Designing a minibinder against ribonuclease P protein component 4

Our target is ribonuclease P protein component 4 from the archaeal family Methanomicrobiaceae, a subunit of the enzyme that trims the 5′ ends of precursor transfer RNAs. The site lies mostly on helices, where hydrophobic side chains and histidines sit among basic and acidic residues.

Here is the target sequence: MAKRNDRSKQRSLAEERINRLFELAREHSGEDGSFSATCIKHARVLAMKYRIRIKKPYSRYFCRNCNSYLIPGRNAKTRIYRNRVIVTCETCGAIRRYPLPERKNTTEIPKNNAGNVMPKSNAE

And here is the starting design, a 68-residue minibinder: PERRELIDELFTKANELASKLKKSTKEAFKEKLKKVKKKVKENPDSDKLDEIYDIMLELAVAIRKAAR

This is the structural model for those sequences.
Amino acid sequence: MAKRNDRSKQRSLAEERINRLFELAREHSGEDGSFSATCIKHARVLAMKYRIRIKKPYSRYFCRNCNSYLIPGRNAKTRIYRNRVIVTCETCGAIRRYPLPERKNTTEIPKNNAGNVMPKSNAE
Amino acid sequence: PERRELIDELFTKANELASKLKKSTKEAFKEKLKKVKKKVKENPDSDKLDEIYDIMLELAVAIRKAAR
């Protein structure tokens, strides 16, 4: 059970580290997939340690089997089937299915007026 | 224990990449990698290991940049 201030502060630091790690994974995914995977592996360890849920958008941009940062059209195949987004990791073959983003997300801004910090892909 | 393994994995990848650099740059980065890894041995506390990981990560990023 977390102590009051120390645990809350540690969790906040872990969230910042997770965000940094996913930013690095995205930046280096086309150049060094192995480095990107190491970043994602560490982000997941931090998330488990501090019980942080990795939320959209990052939750959909890594392969949970091989930790590759997923770039549609490059190392990931994306298709829509029966109201779901289906993402296949071409590095290891793992498949994940996500609901379509039509639902209001608690963490994702609606597509129409979303900032561009980390859009839910540009769907193009 | 998992944190140490992640640091070791990152060290290994960064050290391999550093070996591809020119001699003078290679030696400087390898010495920095050694110092960070020594800090892992000196700091058994998992919270400090998170900080050490951040240092190793930024060093790995710098090595990747130098290797371009």

Every structure and binding effect we discuss is computed, and however reasonable it looks, none has been measured. Each variant is made from the best design so far, the working design, and compared with it. Mutations always refer to the binder. At the outset, the working design cannot be placed reliably on the target.

We begin with D50->E, in helix 3, which is predicted to be damaging. The mutation keeps the negative charge and extends its reach by one carbon. Neither version settles into a trustworthy position, so we have no contacts to explain the difference.

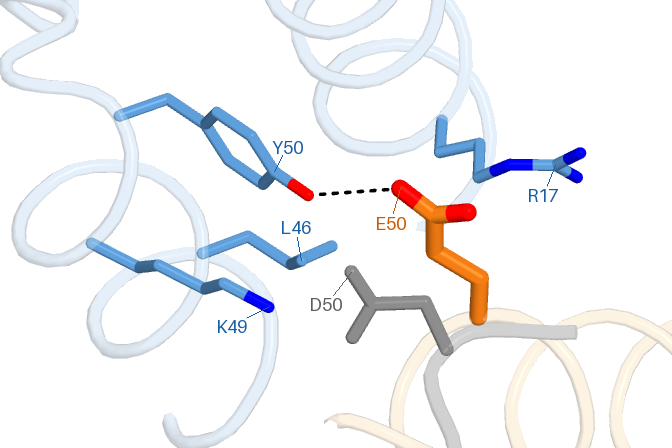
D50->E is shown with target residues R17, L46, K49 and Y50, with the old side chain in gray, the new one in orange and the target's residues in blue. Dashes in these pictures mark polar contacts in a single prediction; the text counts only contacts that most of the models share.

With V61->M, also in helix 3, predicted affinity decreases. A short, branched hydrophobic side chain becomes a long, flexible one, and the binder's placement remains uncertain. We keep the valine.

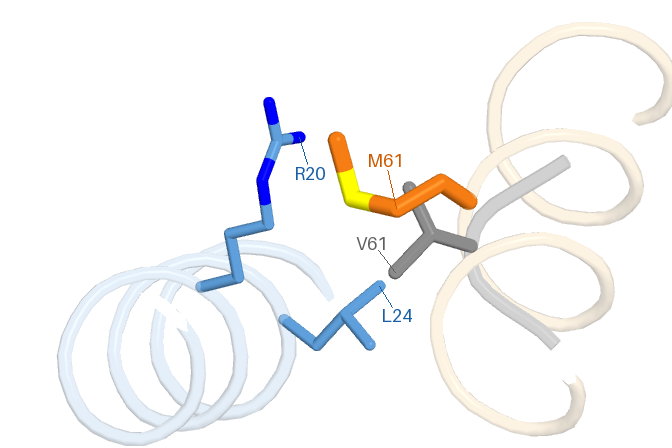
V61->M appears with target residues R20 and L24, the old binder laid onto the new pose.

Next come L6->M in helix 1 and D47->L in helix 3, a pair that underperforms in silico. One makes a greasy side chain more flexible, and the other removes a negative charge. With no dependable interface, we cannot say which matters.

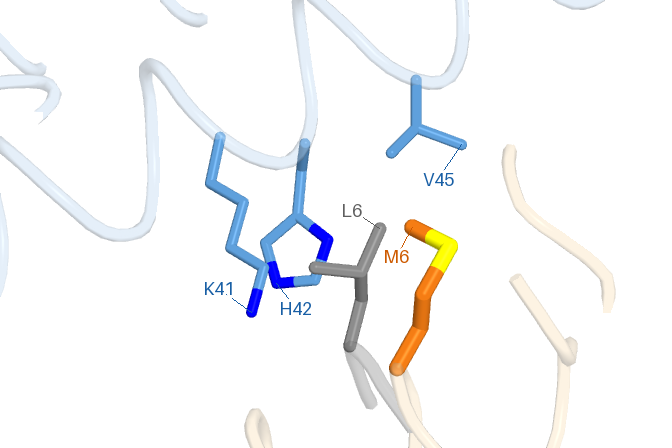
This view shows L6->M with target residues K41, H42 and V45.

The variant carrying E9->Q in helix 1 and S46->D in helix 3 is predicted to bind more weakly. In effect, a negative charge moves from one helix to the other, and the binding geometry stays unresolved.

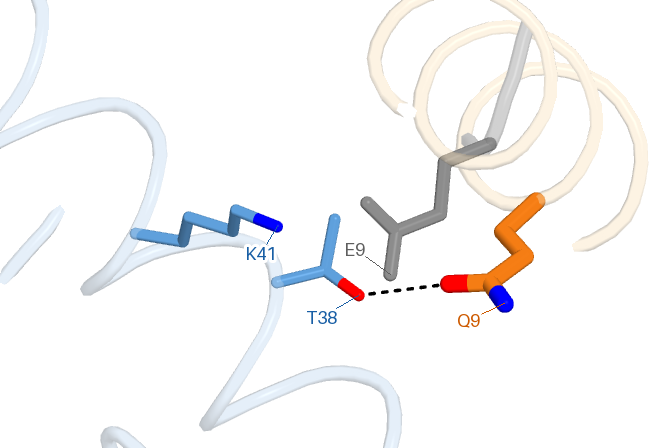
E9->Q is drawn with target residues T38 and K41.

Combining Y53->L with D54->E gives a poorer predicted binder. These neighbors in helix 3 lose an aromatic ring and gain a longer acid, respectively. Their effects cannot be separated, and there is still no credible complex to inspect.

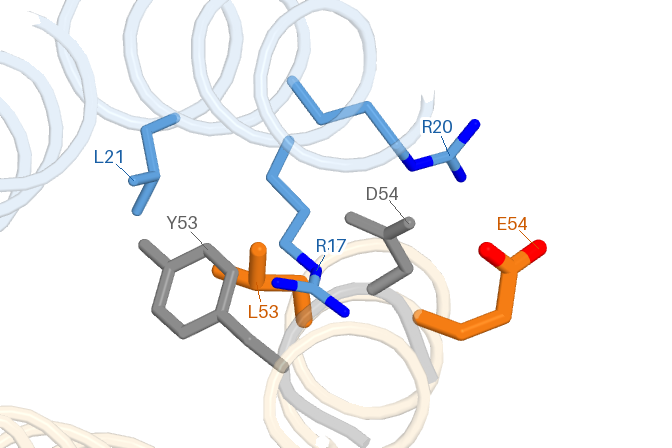
Y53->L and D54->E are shown with target residues R17, R20 and L21, the old binder laid onto the new pose.

L10->Q, in helix 1, is predicted to be damaging. A polar amide in place of leucine could weaken hydrophobic packing, either within the binder or against the target, but the placement is too doubtful to tell.

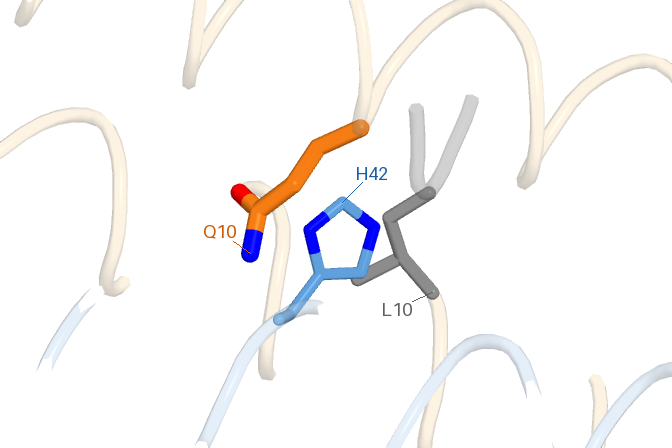
L10->Q appears with target residue H42, the old binder laid onto the new pose.

When we make E51->W in helix 3, predicted affinity decreases. Tryptophan offers a broad surface for burial where there was a charge, yet that surface does not bring a well-defined interface with it.

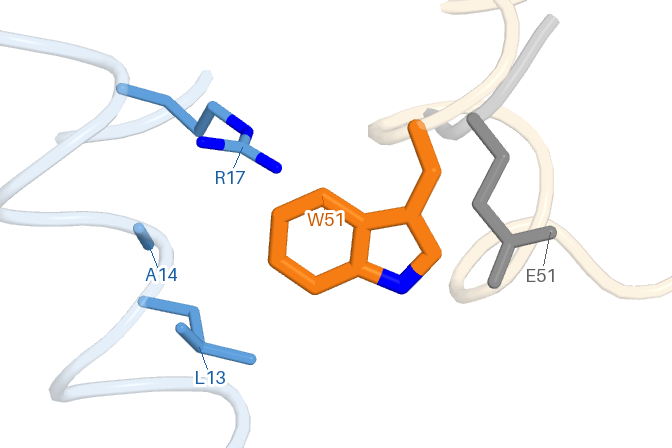
Here E51->W is drawn with target residues L13, A14 and R17.

L6->A underperforms in silico. Cutting this helix 1 side chain back to a methyl group removes hydrophobic surface, though we have no reliable contacts with which to connect that to the result.

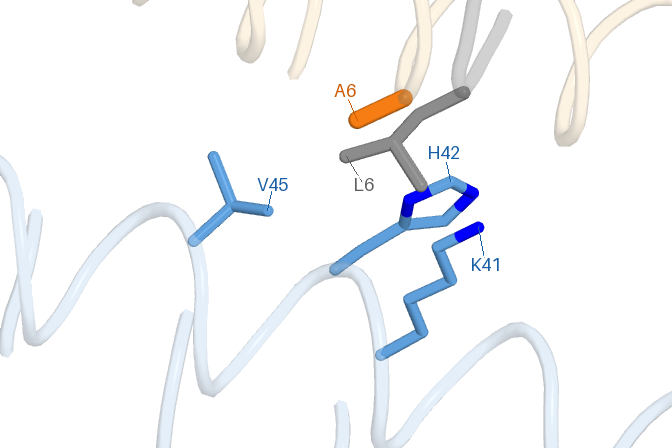
L6->A is shown with target residues K41, H42 and V45.

R64->D, late in helix 3, is predicted to bind more weakly. A long, positive side chain becomes a short, negative one, and reversing the charge leaves the binder's position as uncertain as before.

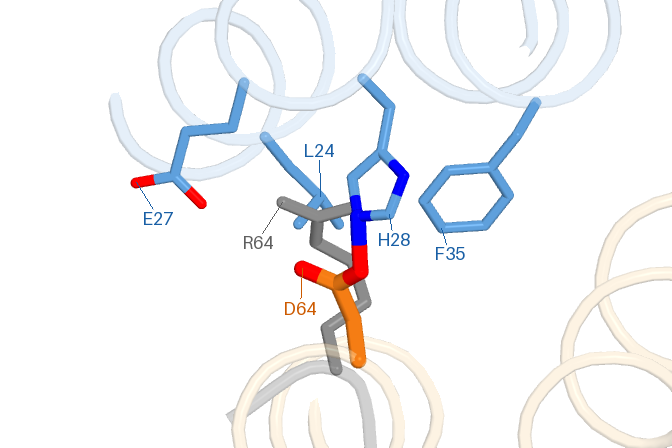
R64->D appears with target residues L24, E27, H28 and F35, the old binder laid onto the new pose.

Together, D50->Y and E51->Q make a poorer predicted binder. Helix 3 gives up two adjacent acids. That might be costly against a target rich in lysine and arginine, but without a firm placement this is only a guess.

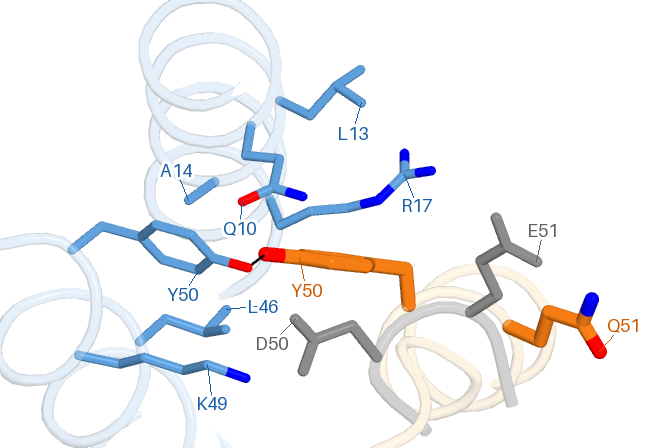
D50->Y and E51->Q are drawn with target residues including R17, L46, K49 and Y50.

The pairing of Y53->F and V61->S is predicted to be damaging. Helix 3 loses a hydroxyl at one position and gains one at the other. Again the complex is poorly defined, so neither mutation can be singled out.

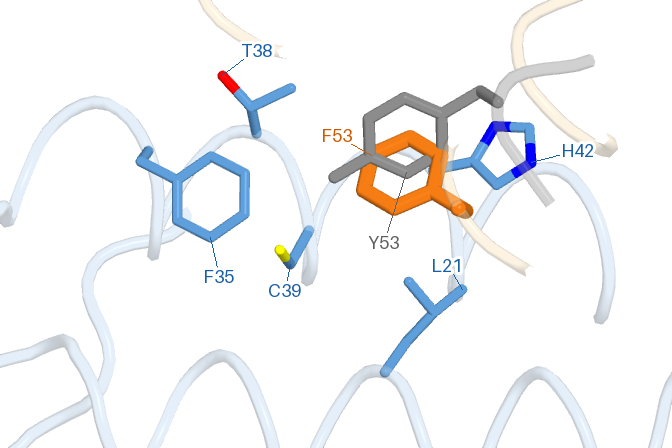
Y53->F is shown with target residues L21, F35, T38, C39 and H42, the old binder laid onto the new pose.

For Y53->N with E58->Q, predicted affinity decreases. An aromatic ring and an acid in helix 3 both become neutral amides, and no dependable contacts emerge to account for the drop.

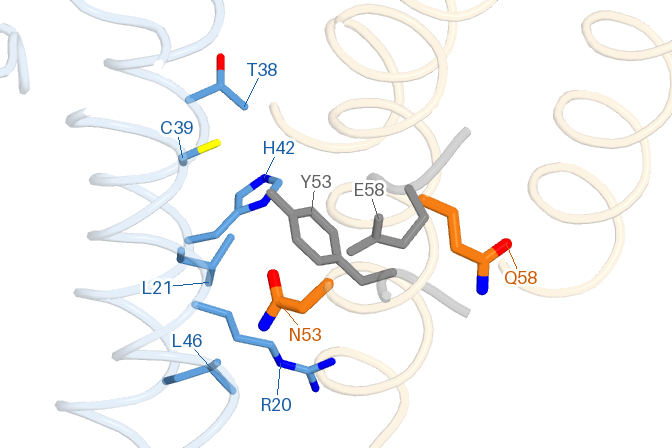
Y53->N and E58->Q appear with target residues including R20, L21, H42 and L46.

L10->F in helix 1 and L57->F in helix 3 together underperform in silico. Both positions stay hydrophobic while growing bulkier and more rigid. The added bulk does not settle where the binder sits.

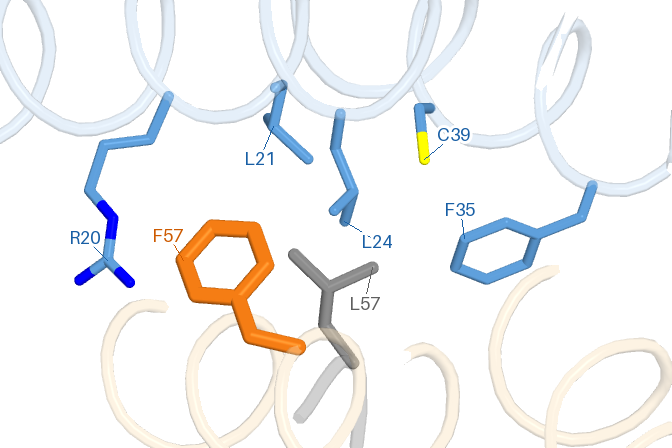
This view shows L57->F with target residues R20, L21, L24, F35 and C39.

With K13->V in helix 1 and L57->R in helix 3, the design is predicted to bind more weakly. One position trades a positive charge for a hydrophobic group, and the other does the opposite. The geometry stays in doubt, and the starting sequence is still our working design.

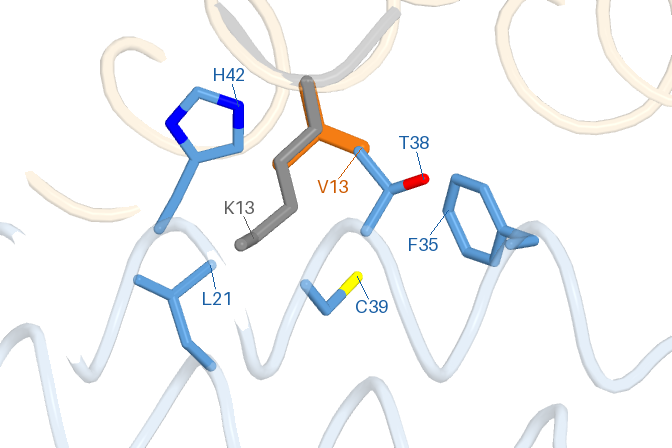
K13->V is drawn with target residues L21, F35, T38, C39 and H42, the old binder laid onto the new pose.

Now take D54->E with R64->L, both in helix 3, a variant predicted to bind far more tightly. Where there was no reliable placement, we have a defined interface. The binder's E54 forms a salt bridge with the target's R17, and its L64 rests against the target's H28 and F35.

The chemistry makes sense: glutamate reaches farther than aspartate toward an arginine, and leucine can cover ring surfaces without burying a charge. That could also explain why aspartate at position 64 did not help. But D54->E was unhelpful alongside Y53->L, and neither of the present mutations has been tested alone, so the credit belongs to the pair. Both enter the working design.

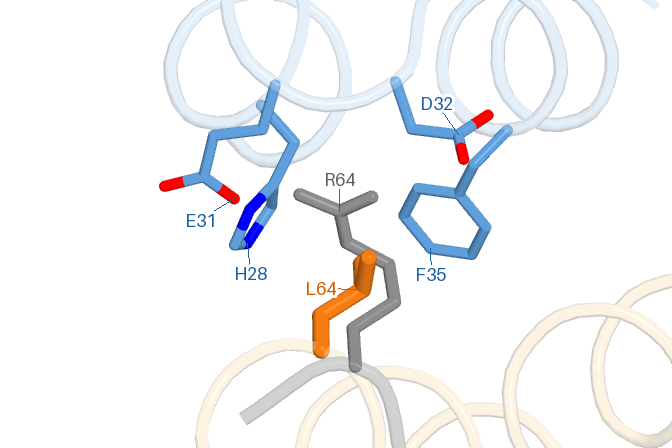
R64->L is shown with target residues H28, E31, D32 and F35.

On this background, Y53->W is predicted to be severely damaging. The tyrosine lies against the target's H42 and hydrogen bonds to it. Tryptophan keeps both interactions and also touches the target's L21, while the binder's E9 gains contact with the target's K41.

Farther along helix 3, however, the binder's L57 and A60 both lose contact with the target's F35. We can infer that the larger ring disturbs how the helix sits, at a cost that its local gain does not repay. The tyrosine stays.

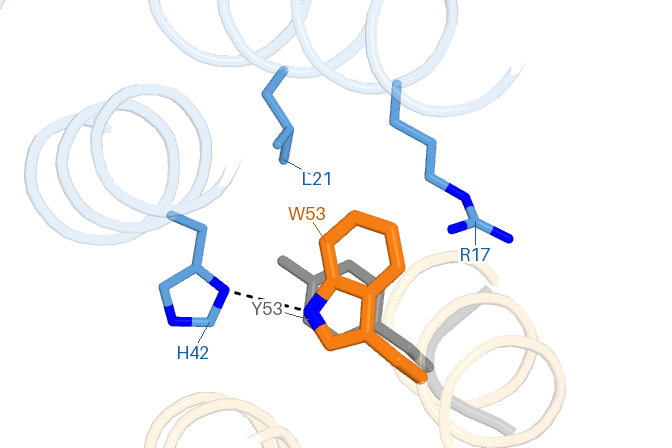
Y53->W appears with target residues R17, L21 and H42.

With L6->F and E54->I, predicted affinity decreases sharply. In helix 1, L6 touches the target's H42 and V45, whereas phenylalanine meets its L21, T38, C39 and H42. In helix 3, isoleucine still lies against the target's R17 but cannot form the salt bridge that glutamate made. A new salt bridge joins the binder's K13 to the target's D32.

Leaving R17 without that acidic partner is a plausible cause, but so is the rearranged packing around the phenylalanine. We cannot separate the two, and we keep neither mutation.

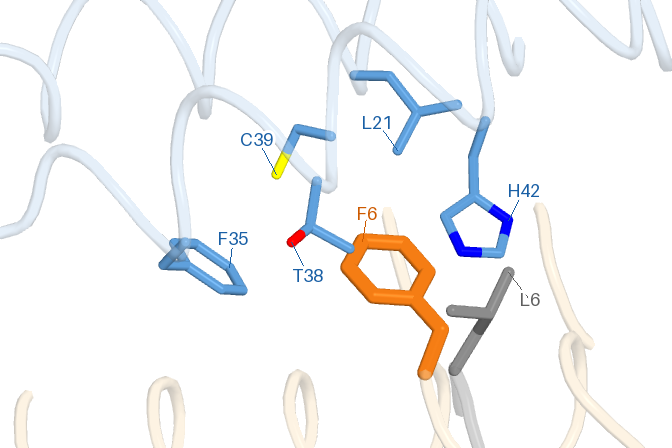
L6->F is drawn with target residues L21, F35, T38, C39 and H42, the old binder laid onto the new pose.

R68->Q, in the loop at the binder's C terminus, gives a poorer predicted binder. Arginine forms a salt bridge with the target's E31, while neutral glutamine finds no lasting partner. Elsewhere, the binder's D50 switches its salt bridge from the target's R17 to K49. The binder's E9 loses a hydrogen bond to the target's H42, and both E9 and L6 come to touch the target's K41.

The simplest reading is that the terminal charge pair helps anchor this end of the binder, although the other shifts may contribute. We retain the arginine.

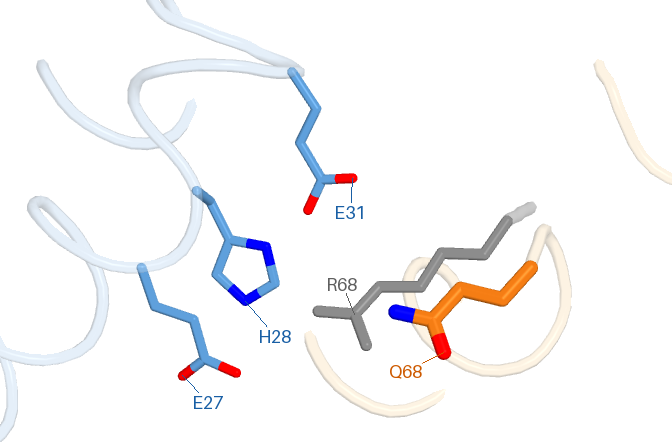
R68->Q is shown with target residues E27, H28 and E31.

V61->S, on its own, outperforms the working design in silico. Valine contacts the target's L24. Serine instead hydrogen bonds to the target's H28 and nestles against H28 and F35, and the whole binder shifts. Its D47 and D50 gain salt bridges with the target's K49, and D50 also meets the target's H42. In helix 1, L6 leaves the target's H42, E9 loses a salt bridge with the target's K41, and R3 moves away from the like charge of the target's K49.

A small side chain with a hydroxyl probably lets helix 3 seat more favorably while giving the histidine a partner. This mutation was part of an unsuccessful pair with Y53->F, before E54 and L64 were present, so its value may depend on its surroundings. We carry it forward.

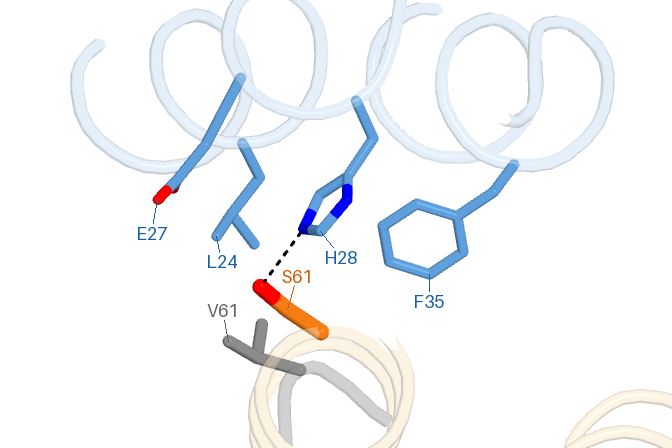
V61->S appears with target residues L24, E27, H28 and F35.

That gives the best design overall, carrying D54->E, V61->S and R64->L. It is predicted to bind far more tightly than the start, and its interface is modelled with confidence.

Its sequence is: PERRELIDELFTKANELASKLKKSTKEAFKEKLKKVKKKVKENPDSDKLDEIYEIMLELASAILKAAR

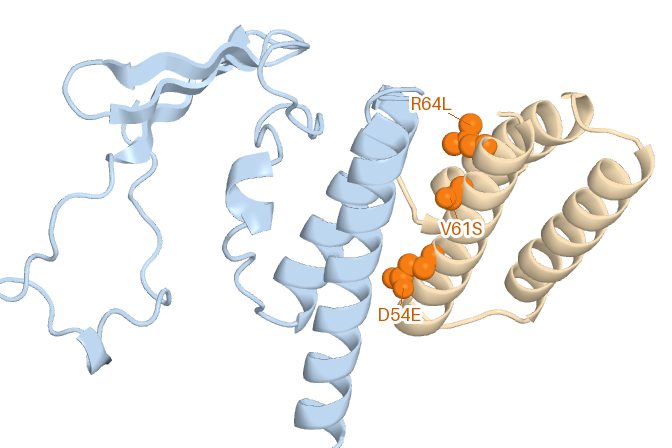
The whole final complex is shown with the target in pale blue, the binder in pale orange and the side chains that differ from the start as orange spheres.

So what does this target want? The predictions favor an interface carried by helix 3, with acids along its earlier part. The binder's D47 and D50 pair with the target's K49, E54 with R17, and E58 with R20 while also touching L24. The target's H42 is surrounded by the binder's D50, Y53 and E54, the last supplying a hydrogen bond.

Farther along, they favor modest hydrophobic side chains, the binder's L57, A60 and L64, around the target's F35, with L64 also covering H28. Position 61 suits a small serine that can hydrogen bond to that histidine. At the far end the charges reverse, and the binder's K65 and R68 pair with the target's E27 and E31. Several of these positions were never varied alone, so their roles rest on the modelled contacts.

The predictions argue against enlarging the binder's Y53 to tryptophan, putting an acid at position 64 or neutralizing R68, and, less directly, against removing the acid at position 54. Above all, they favor a helix that stays seated against the target's F35, with matching charges on either side, over extra bulk at any one position.